# Replacements in a nanobody against a Roseateles DUF3168 domain-containing protein

The target is a DUF3168 domain-containing protein from Roseateles.

Target sequence: MNMTQLTRARQELVSMPFAVPGGRLVTARLILLPSMPAGPMPREPHTLQLAVDVRATRDGDFEEVASSEVVPQFGERIVDVAVPTPAEPLEAGQLPAMARLRLIHTGQTQPIYELRLIGL

Starting nanobody, numbered sequentially along the chain: QVQLQESGGGLVQPGGSLRLSCAASGSTSSINLVGWYRQDPGKGRELVALIFKSGNKLYAGSVKGRFTISRDNAKNTVYLEMSSLKPEDTAVYYCNARVKSGGGPLEDFWGQGTQVTVSS

Here is the predicted structure of the unmutated complex.
Amino acid sequence: MNMTQLTRARQELVSMPFAVPGGRLVTARLILLPSMPAGPMPREPHTLQLAVDVRATRDGDFEEVASSEVVPQFGERIVDVAVPTPAEPLEAGQLPAMARLRLIHTGQTQPIYELRLIGL
Amino acid sequence: QVQLQESGGGLVQPGGSLRLSCAASGSTSSINLVGWYRQDPGKGRELVALIFKSGNKLYAGSVKGRFTISRDNAKNTVYLEMSSLKPEDTAVYYCNARVKSGGGPLEDFWGQGTQVTVSS
Repeated sequence: MNMTQLTRARQELVSMPFAVPGGRLVTARLILLPSMPAGPMPREPHTLQLAVDVRATRDGDFEEVASSEVVPQFGERIVDVAVPTPAEPLEAGQLPAMARLRLIHTGQTQPIYELRLIGL
Repeated sequence: QVQLQESGGGLVQPGGSLRLSCAASGSTSSINLVGWYRQDPGKGRELVALIFKSGNKLYAGSVKGRFTISRDNAKNTVYLEMSSLKPEDTAVYYCNARVKSGGGPLEDFWGQGTQVTVSS
């Protein structure tokens, strides 16, 4: 075999921040579209993981609060991660916490995907 | 692995106070965040409060100013101090720990729940 499948270093695609609403269930959904590797199946797994970070205060850093299992990059699949949200609506004048999504991947090819927020 | 044991629930009158405890054992240094959730019959679990590894905290709007989440690292215990209790705070309260070990996803561990009833 004259082809070598190189494993790329871990990379992260980071979403724009969004407000964490109160009183709703929010799900971050990763939809992997149908795909196949360009050549032979790689010797090392090409993987994806969806993570959710929250910044609880305006001056704080984002901290990971949820993440999916690590899954293969290829093939059609749906991966859901619940976003921890307050049980009640925000009070008047209350600033929301901010959340962001991180798509963490390895491998030589970029995944073909769609990210959705269900319940926003 | 992490084991969680809740205590401190009970029956109180409106305006009363309770302190819930969530004692953690096992691989407690791997705990990324701890949360208190509550559940009414026939409903899903709702987030009440979170404490991040950094010490930052997040509250549901309806409990902010009345409830305080705190952590005693020496005892591996997270507390929910509840004051000015209202009938709508009646629920089963669950402790949740999210653990990051190795390079894997955050893994949820739940306590068994403790009943809080606020009734005149």

All structures and binding effects are model predictions, and experiments might show otherwise.

## 1. Candidate F52Y, R98S

Relative to the starting design, the first parent, F52Y with R98S is predicted to strongly disfavor complex formation. The parent's CDR2 residue F52 rests against target V54, A56, E63 and V65, while its CDR3 residue R98 hydrogen-bonds to the V65 backbone. Tyrosine adds a hydroxyl to a largely nonpolar patch, and serine is probably too short to keep the bond. The candidate has no reliable pose.

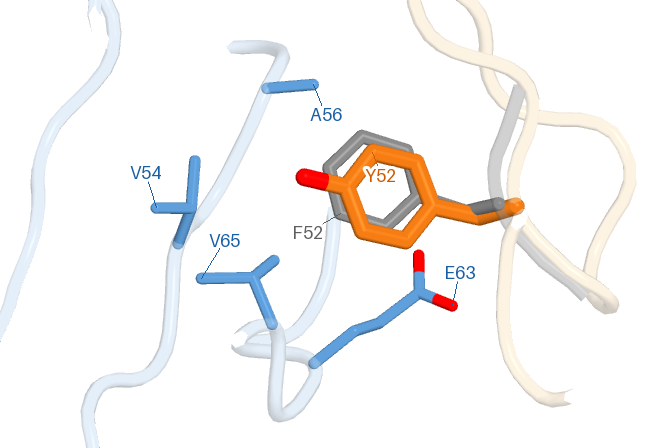
F52Y overlaid on the parent pose, with the old side chain gray, the new one orange, and target V54, A56, E63 and V65 blue. In every panel, a dashed line is a polar contact in that particular model; the text counts only contacts that most of the models share.

## 2. Candidate N32D, F52G, G104V

Carrying N32D, F52G and G104V, the binder is expected to attach far less firmly. In the parent, N32 of CDR1 hydrogen-bonds to the target's E64 backbone, and G104 grazes target Q49. The new contacts are uncertain, but aspartate brings negative charge toward an acidic strand, glycine removes the F52 ring, and valine may restrict CDR3.

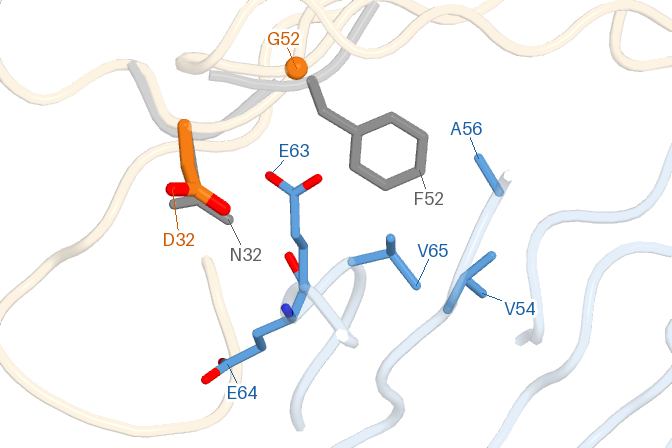
F52G and N32D on the parent pose, with target V54, A56 and E63 to V65.

## 3. Candidate L33D, Y59F

For L33D with Y59F, the predicted binding outlook is strongly negative, and no dependable pose emerges. Parent L33 contacts target V65, whereas Y59 has no steady partner. A charge placed against valine is the likelier cause, although neither replacement is tested alone.

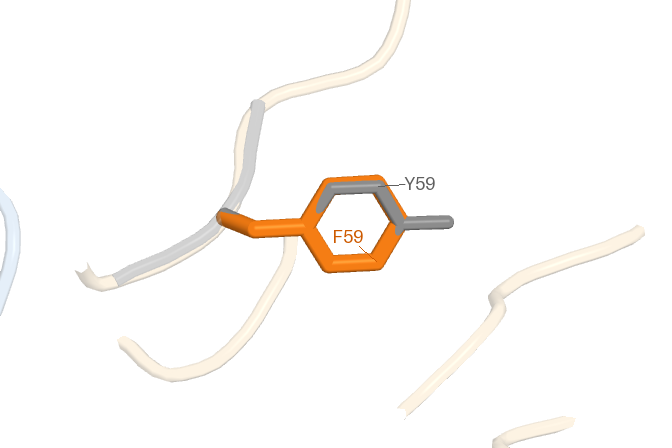
Y59F on the parent pose, with no target residue close enough to draw.

## 4. Candidate F52L, L58E, L106F

The F52L, L58E and L106F variant's modelled engagement fades sharply, leaving its placement unresolved. Parent L106 lies along target E64 to A66 and forms a backbone hydrogen bond with S67, while L58 only brushes target A97. Phenylalanine may crowd that strand, leucine offers less surface than the F52 ring, and glutamate adds charge near an acidic face.

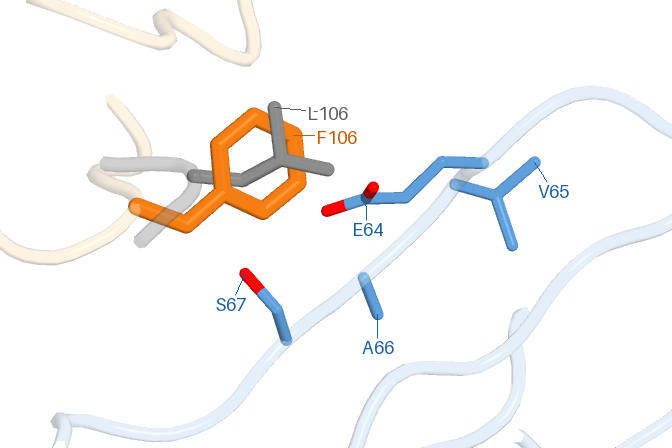
L106F on the parent pose, beside target E64 to S67.

## 5. Candidate F52H, L58N, L106H

Were the binder to take on F52H, L58N and L106H, the predicted result would be a large loss of binding. All three side chains become more polar, which plausibly weakens the cover that binder F52 and L106 give target V65. No trustworthy geometry is available to confirm this.

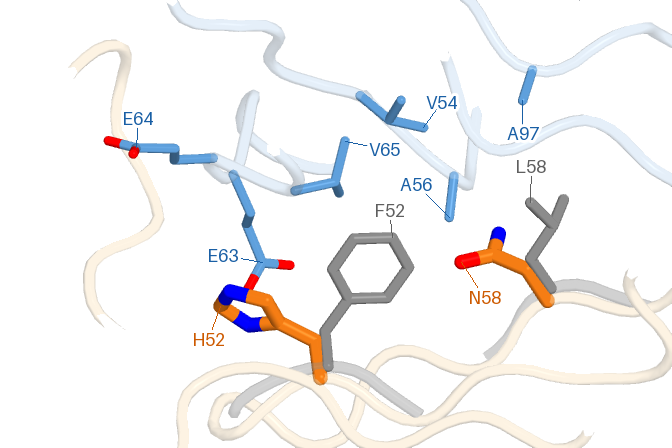
L58N and F52H on the parent pose, near target V54, A56, E63 to V65 and A97.

## 6. Candidate F52S, P105L

After F52S and P105L, the binder is predicted to hold the target much more loosely than the parent does, in no well-defined orientation. Serine probably cannot span the patch beneath the F52 ring. Replacing binder P105, which touches target E69, also frees the CDR3 backbone without supplying a complementary charge.

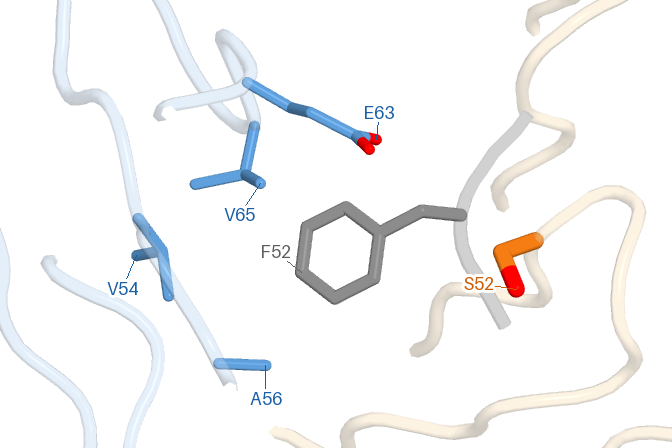
F52S with target V54, A56, E63 and V65.

## 7. Candidate F52Y, L106P

Relative to the parent, F52Y with L106P is predicted to disfavor complex formation. Proline lacks an amide hydrogen and could disrupt the backbone bond from binder L106 to target S67, while tyrosine again adds a hydroxyl near target V54 and V65. With the pose uncertain, contacts cannot explain why this loss is milder than the preceding ones.

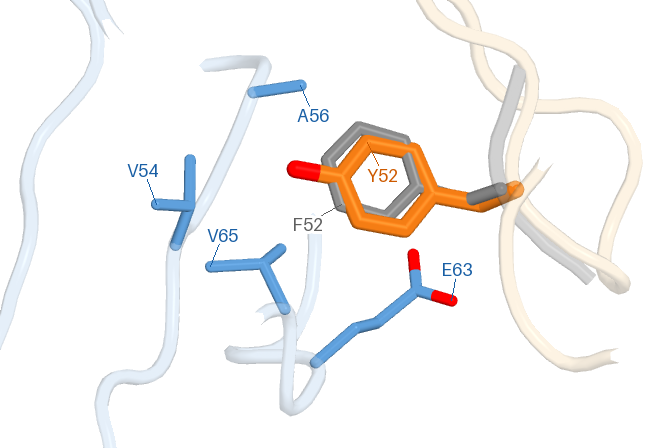
F52Y on the parent pose, facing target V54, A56, E63 and V65.

## 8. Candidate L33F, P105R

Carrying L33F and P105R, the binder is expected to attach more firmly. Binder F33 keeps the contact with target V65, and R105 lies against target S68 as well as E69. The pose shifts: binder R98 gains a hydrogen bond to the target's A82 backbone, G104 gains a backbone bond to target S67, and F52 leaves target V54 and A56.

Arginine plausibly suits the acidic loop, although its effect is not isolated. Both replacements pass into the new parent.

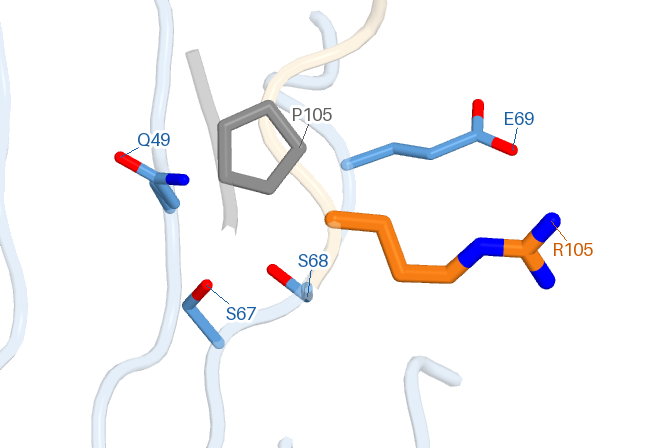
P105R with target Q49 and S67 to E69.

## 9. Candidate F52L, R98F

For F52L with R98F, the computed binding outlook is strongly negative, with no settled pose. Parent R98 now bridges the backbones of target V65 and A82 and leans on P84. Phenylalanine cannot donate those hydrogen bonds, and leucine may fit target E63 and V65 less well than F52 does.

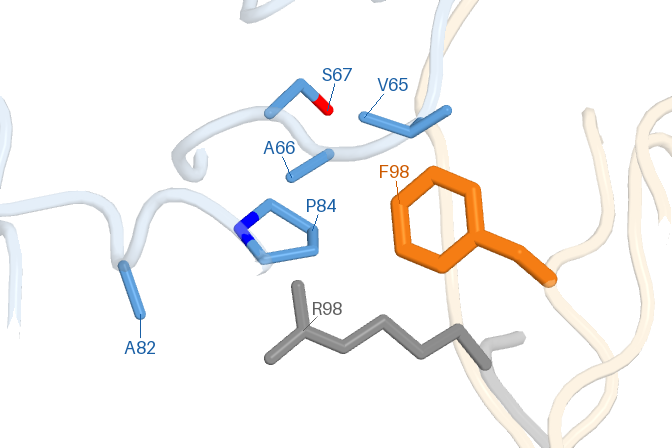
R98F with target V65 to S67, A82 and P84.

## 10. Candidate F33L, K100R, G103S

The F33L, K100R and G103S variant's modelled engagement intensifies. The restored L33 still touches target V65, and R100 retains lysine's salt bridge to target E64 and hydrogen bond to S67. Binder S103 keeps the backbone pairing with target V70 and adds contact with E69. Nearby, binder R105 gains a salt bridge to E69, and L106 shifts its packing from target V65 to S67.

The gain may reflect a better fit of CDR3 along the target loop. This candidate becomes the parent.

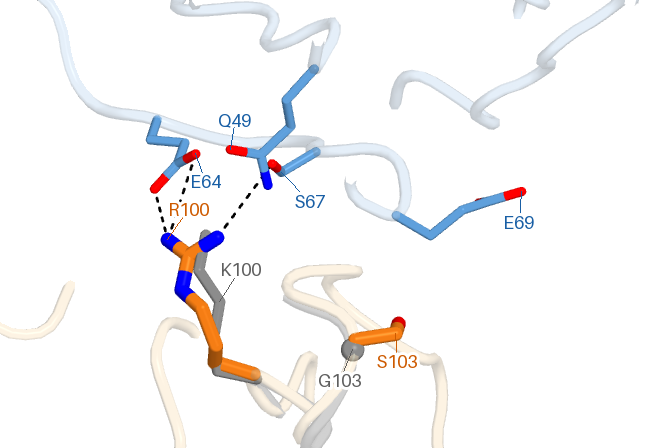
K100R and G103S with target Q49, E64, S67 and E69.

## 11. Candidate N56H, R98N

Were the binder to take on N56H and R98N, a large loss of binding would be expected. Parent N56 touches and hydrogen-bonds to target E63, an arrangement histidine may not reproduce. Asparagine at binder position 98 is probably too short to bridge target V65 and A82. The candidate cannot be placed reliably.

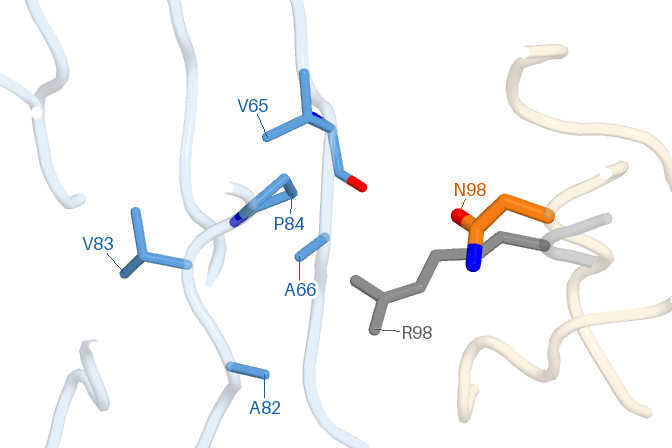
R98N with target V65, A66 and A82 to P84.

## 12. Candidate L58A, L106I

After L58A and L106I, the binder's predicted hold is much looser than the parent's, and its contacts are undefined. Parent L58 now meets target A56, while L106 lies against target E64, A66 and S67 and pairs with the S67 backbone. Alanine shortens the reach, and isoleucine branches closer to the main chain, suggesting that shape matters as well as hydrophobicity.

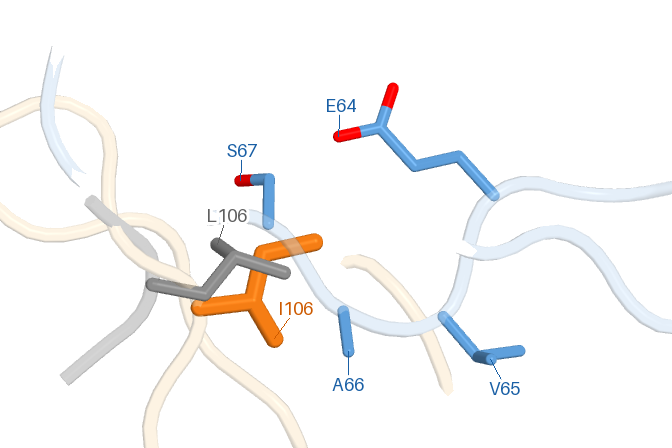
L106I with target E64 to S67.

## 13. Candidate L58I, R105S

Relative to the parent, L58I with R105S is computed to strongly disfavor complex formation, giving no credible pose. Parent R105 pairs with the target's S68 backbone, forms a salt bridge with E69 and hydrogen-bonds to the D80 backbone. Serine could preserve the pairing but lacks the charge and reach. Isoleucine may also alter the fit against target A56.

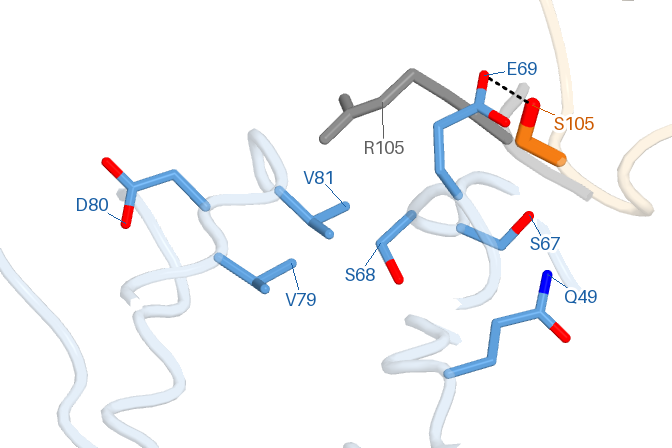
R105S with target Q49, S67 to E69 and V79 to V81.

## 14. Candidate F52Y, R105P, L106P

Carrying F52Y, R105P and L106P, the binder is expected to attach far less firmly. Its geometry is uncertain, but consecutive prolines probably disrupt the parent's backbone pairing with target S67 and S68, besides removing the charge that faces E69. Any effect of tyrosine beside target E63 and V65 cannot be separated.

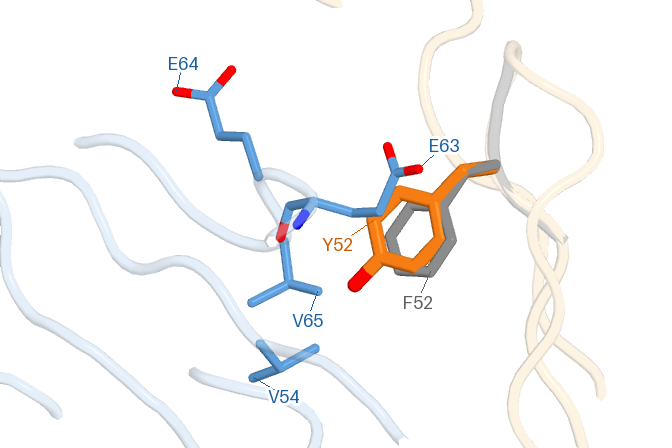
F52Y on the parent pose, near target V54 and E63 to V65.

## 15. Candidate F52Y, R100P

For F52Y with R100P, the predicted binding outlook is strongly negative. Proline cannot reproduce the bonds from binder R100 to target E64 and S67, and it may bend CDR3. The tyrosine hydroxyl could also disturb the ring's fit on target E63 and V65, but no convincing pose distinguishes these explanations.

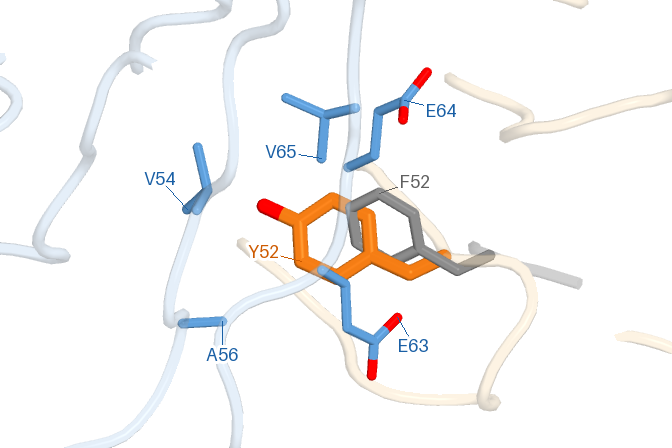
F52Y with target V54, A56 and E63 to V65.

## 16. Candidate F52I, L58D, R100Y

The F52I, L58D and R100Y variant's computed engagement fades sharply, with no clear binding mode. Judging from the parent, isoleucine replaces the flat ring on target E63 and V65, aspartate puts charge against target A56, and tyrosine forfeits the salt bridge to target E64. Each could contribute.

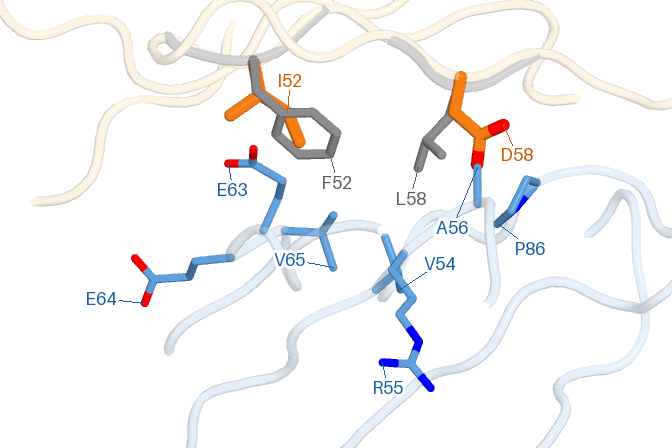
F52I and L58D on the parent pose, with target V54 to A56, E63 to V65 and P86.

## 17. Candidate R100N, S103H

Were the binder to take on R100N and S103H, the predicted result would be a large loss of binding. Neutral asparagine cannot keep the salt bridge to target E64, and histidine may be too bulky where serine meets target E69. Both readings rest on the parent, since the candidate's placement is doubtful.

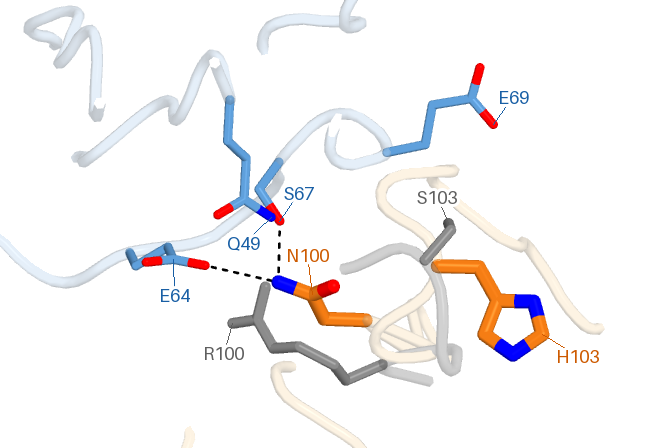
R100N and S103H with target Q49, E64, S67 and E69.

## 18. Candidate N56K, G104N, R105P

After N56K, G104N and R105P, the binder is predicted to hold on much more loosely than the parent does. In a shifted pose, binder K56 trades target E63 for contact with A56 and A97 and a hydrogen bond to the L95 backbone. Binder L58 also reaches A97.

However, binder N104 loses glycine's backbone bond to target Q49, and P105 loses target S68, E69 and D80. Binder R98 releases the V65 and A82 backbones, and L47 leaves target T85. The new CDR2 contacts apparently cannot offset these losses, and the parent is retained.

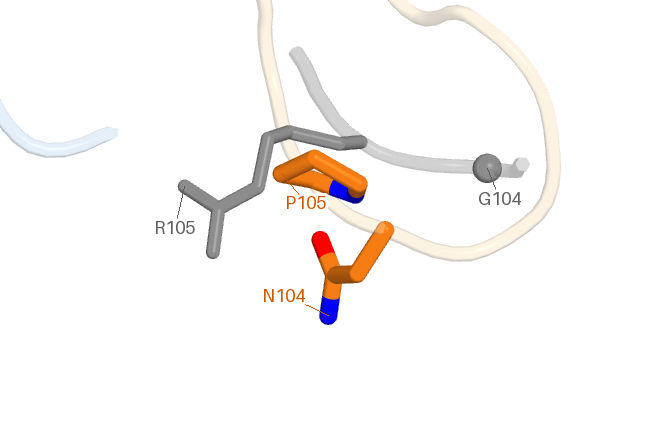
R105P and G104N, with the parent laid onto the new pose and no target residue close enough to draw.

## Final design and target preferences

Candidate 10 is the best overall and is predicted to bind far better than the start. It carries K100R, G103S and P105R, with position 33 returned to leucine.

Final sequence: QVQLQESGGGLVQPGGSLRLSCAASGSTSSINLVGWYRQDPGKGRELVALIFKSGNKLYAGSVKGRFTISRDNAKNTVYLEMSSLKPEDTAVYYCNARVRSGSGRLEDFWGQGTQVTVSS

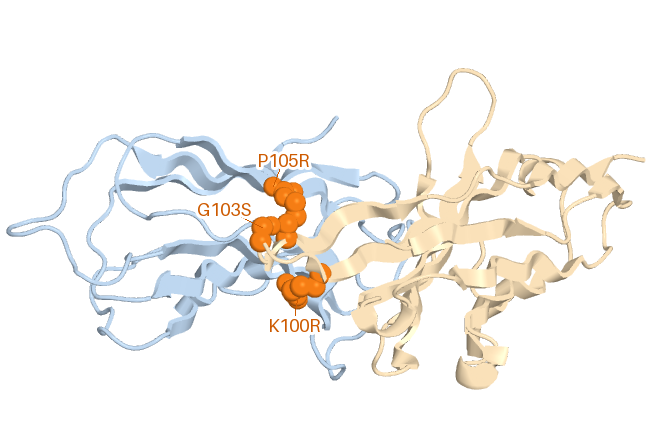
The final complex, with the target pale blue, the binder pale orange and side chains differing from the start as orange spheres.

The final interface is modelled with moderate confidence, and every candidate combines replacements, so preferences at individual positions are inferences.

The predictions favor a positively charged CDR3 running along target E64 to V70. Binder R100 and R105 complement target E64 and E69, and R98 supplies a long hydrogen-bond donor between the target's V65 and A82 backbones. A small residue at binder position 103, glycine at 104 and leucine at 106 appear to suit the backbone bonds that align the loop.

Elsewhere, they favor nonpolar binder side chains: L33 and F52 on target V65, L58 on A56, and framework L47 and A60 on P84, T85 and A87. Position 33 appears to accept phenylalanine too. The small polar binder residues S54 and N56 hydrogen-bond to target E63.

They argue against adding acidic residues to this binder face, placing proline at 100, 105 or 106, and giving up F52 or the CDR3 arginines. Even conservative replacements at 52, 58 and 106 occur only in candidates predicted to bind more weakly.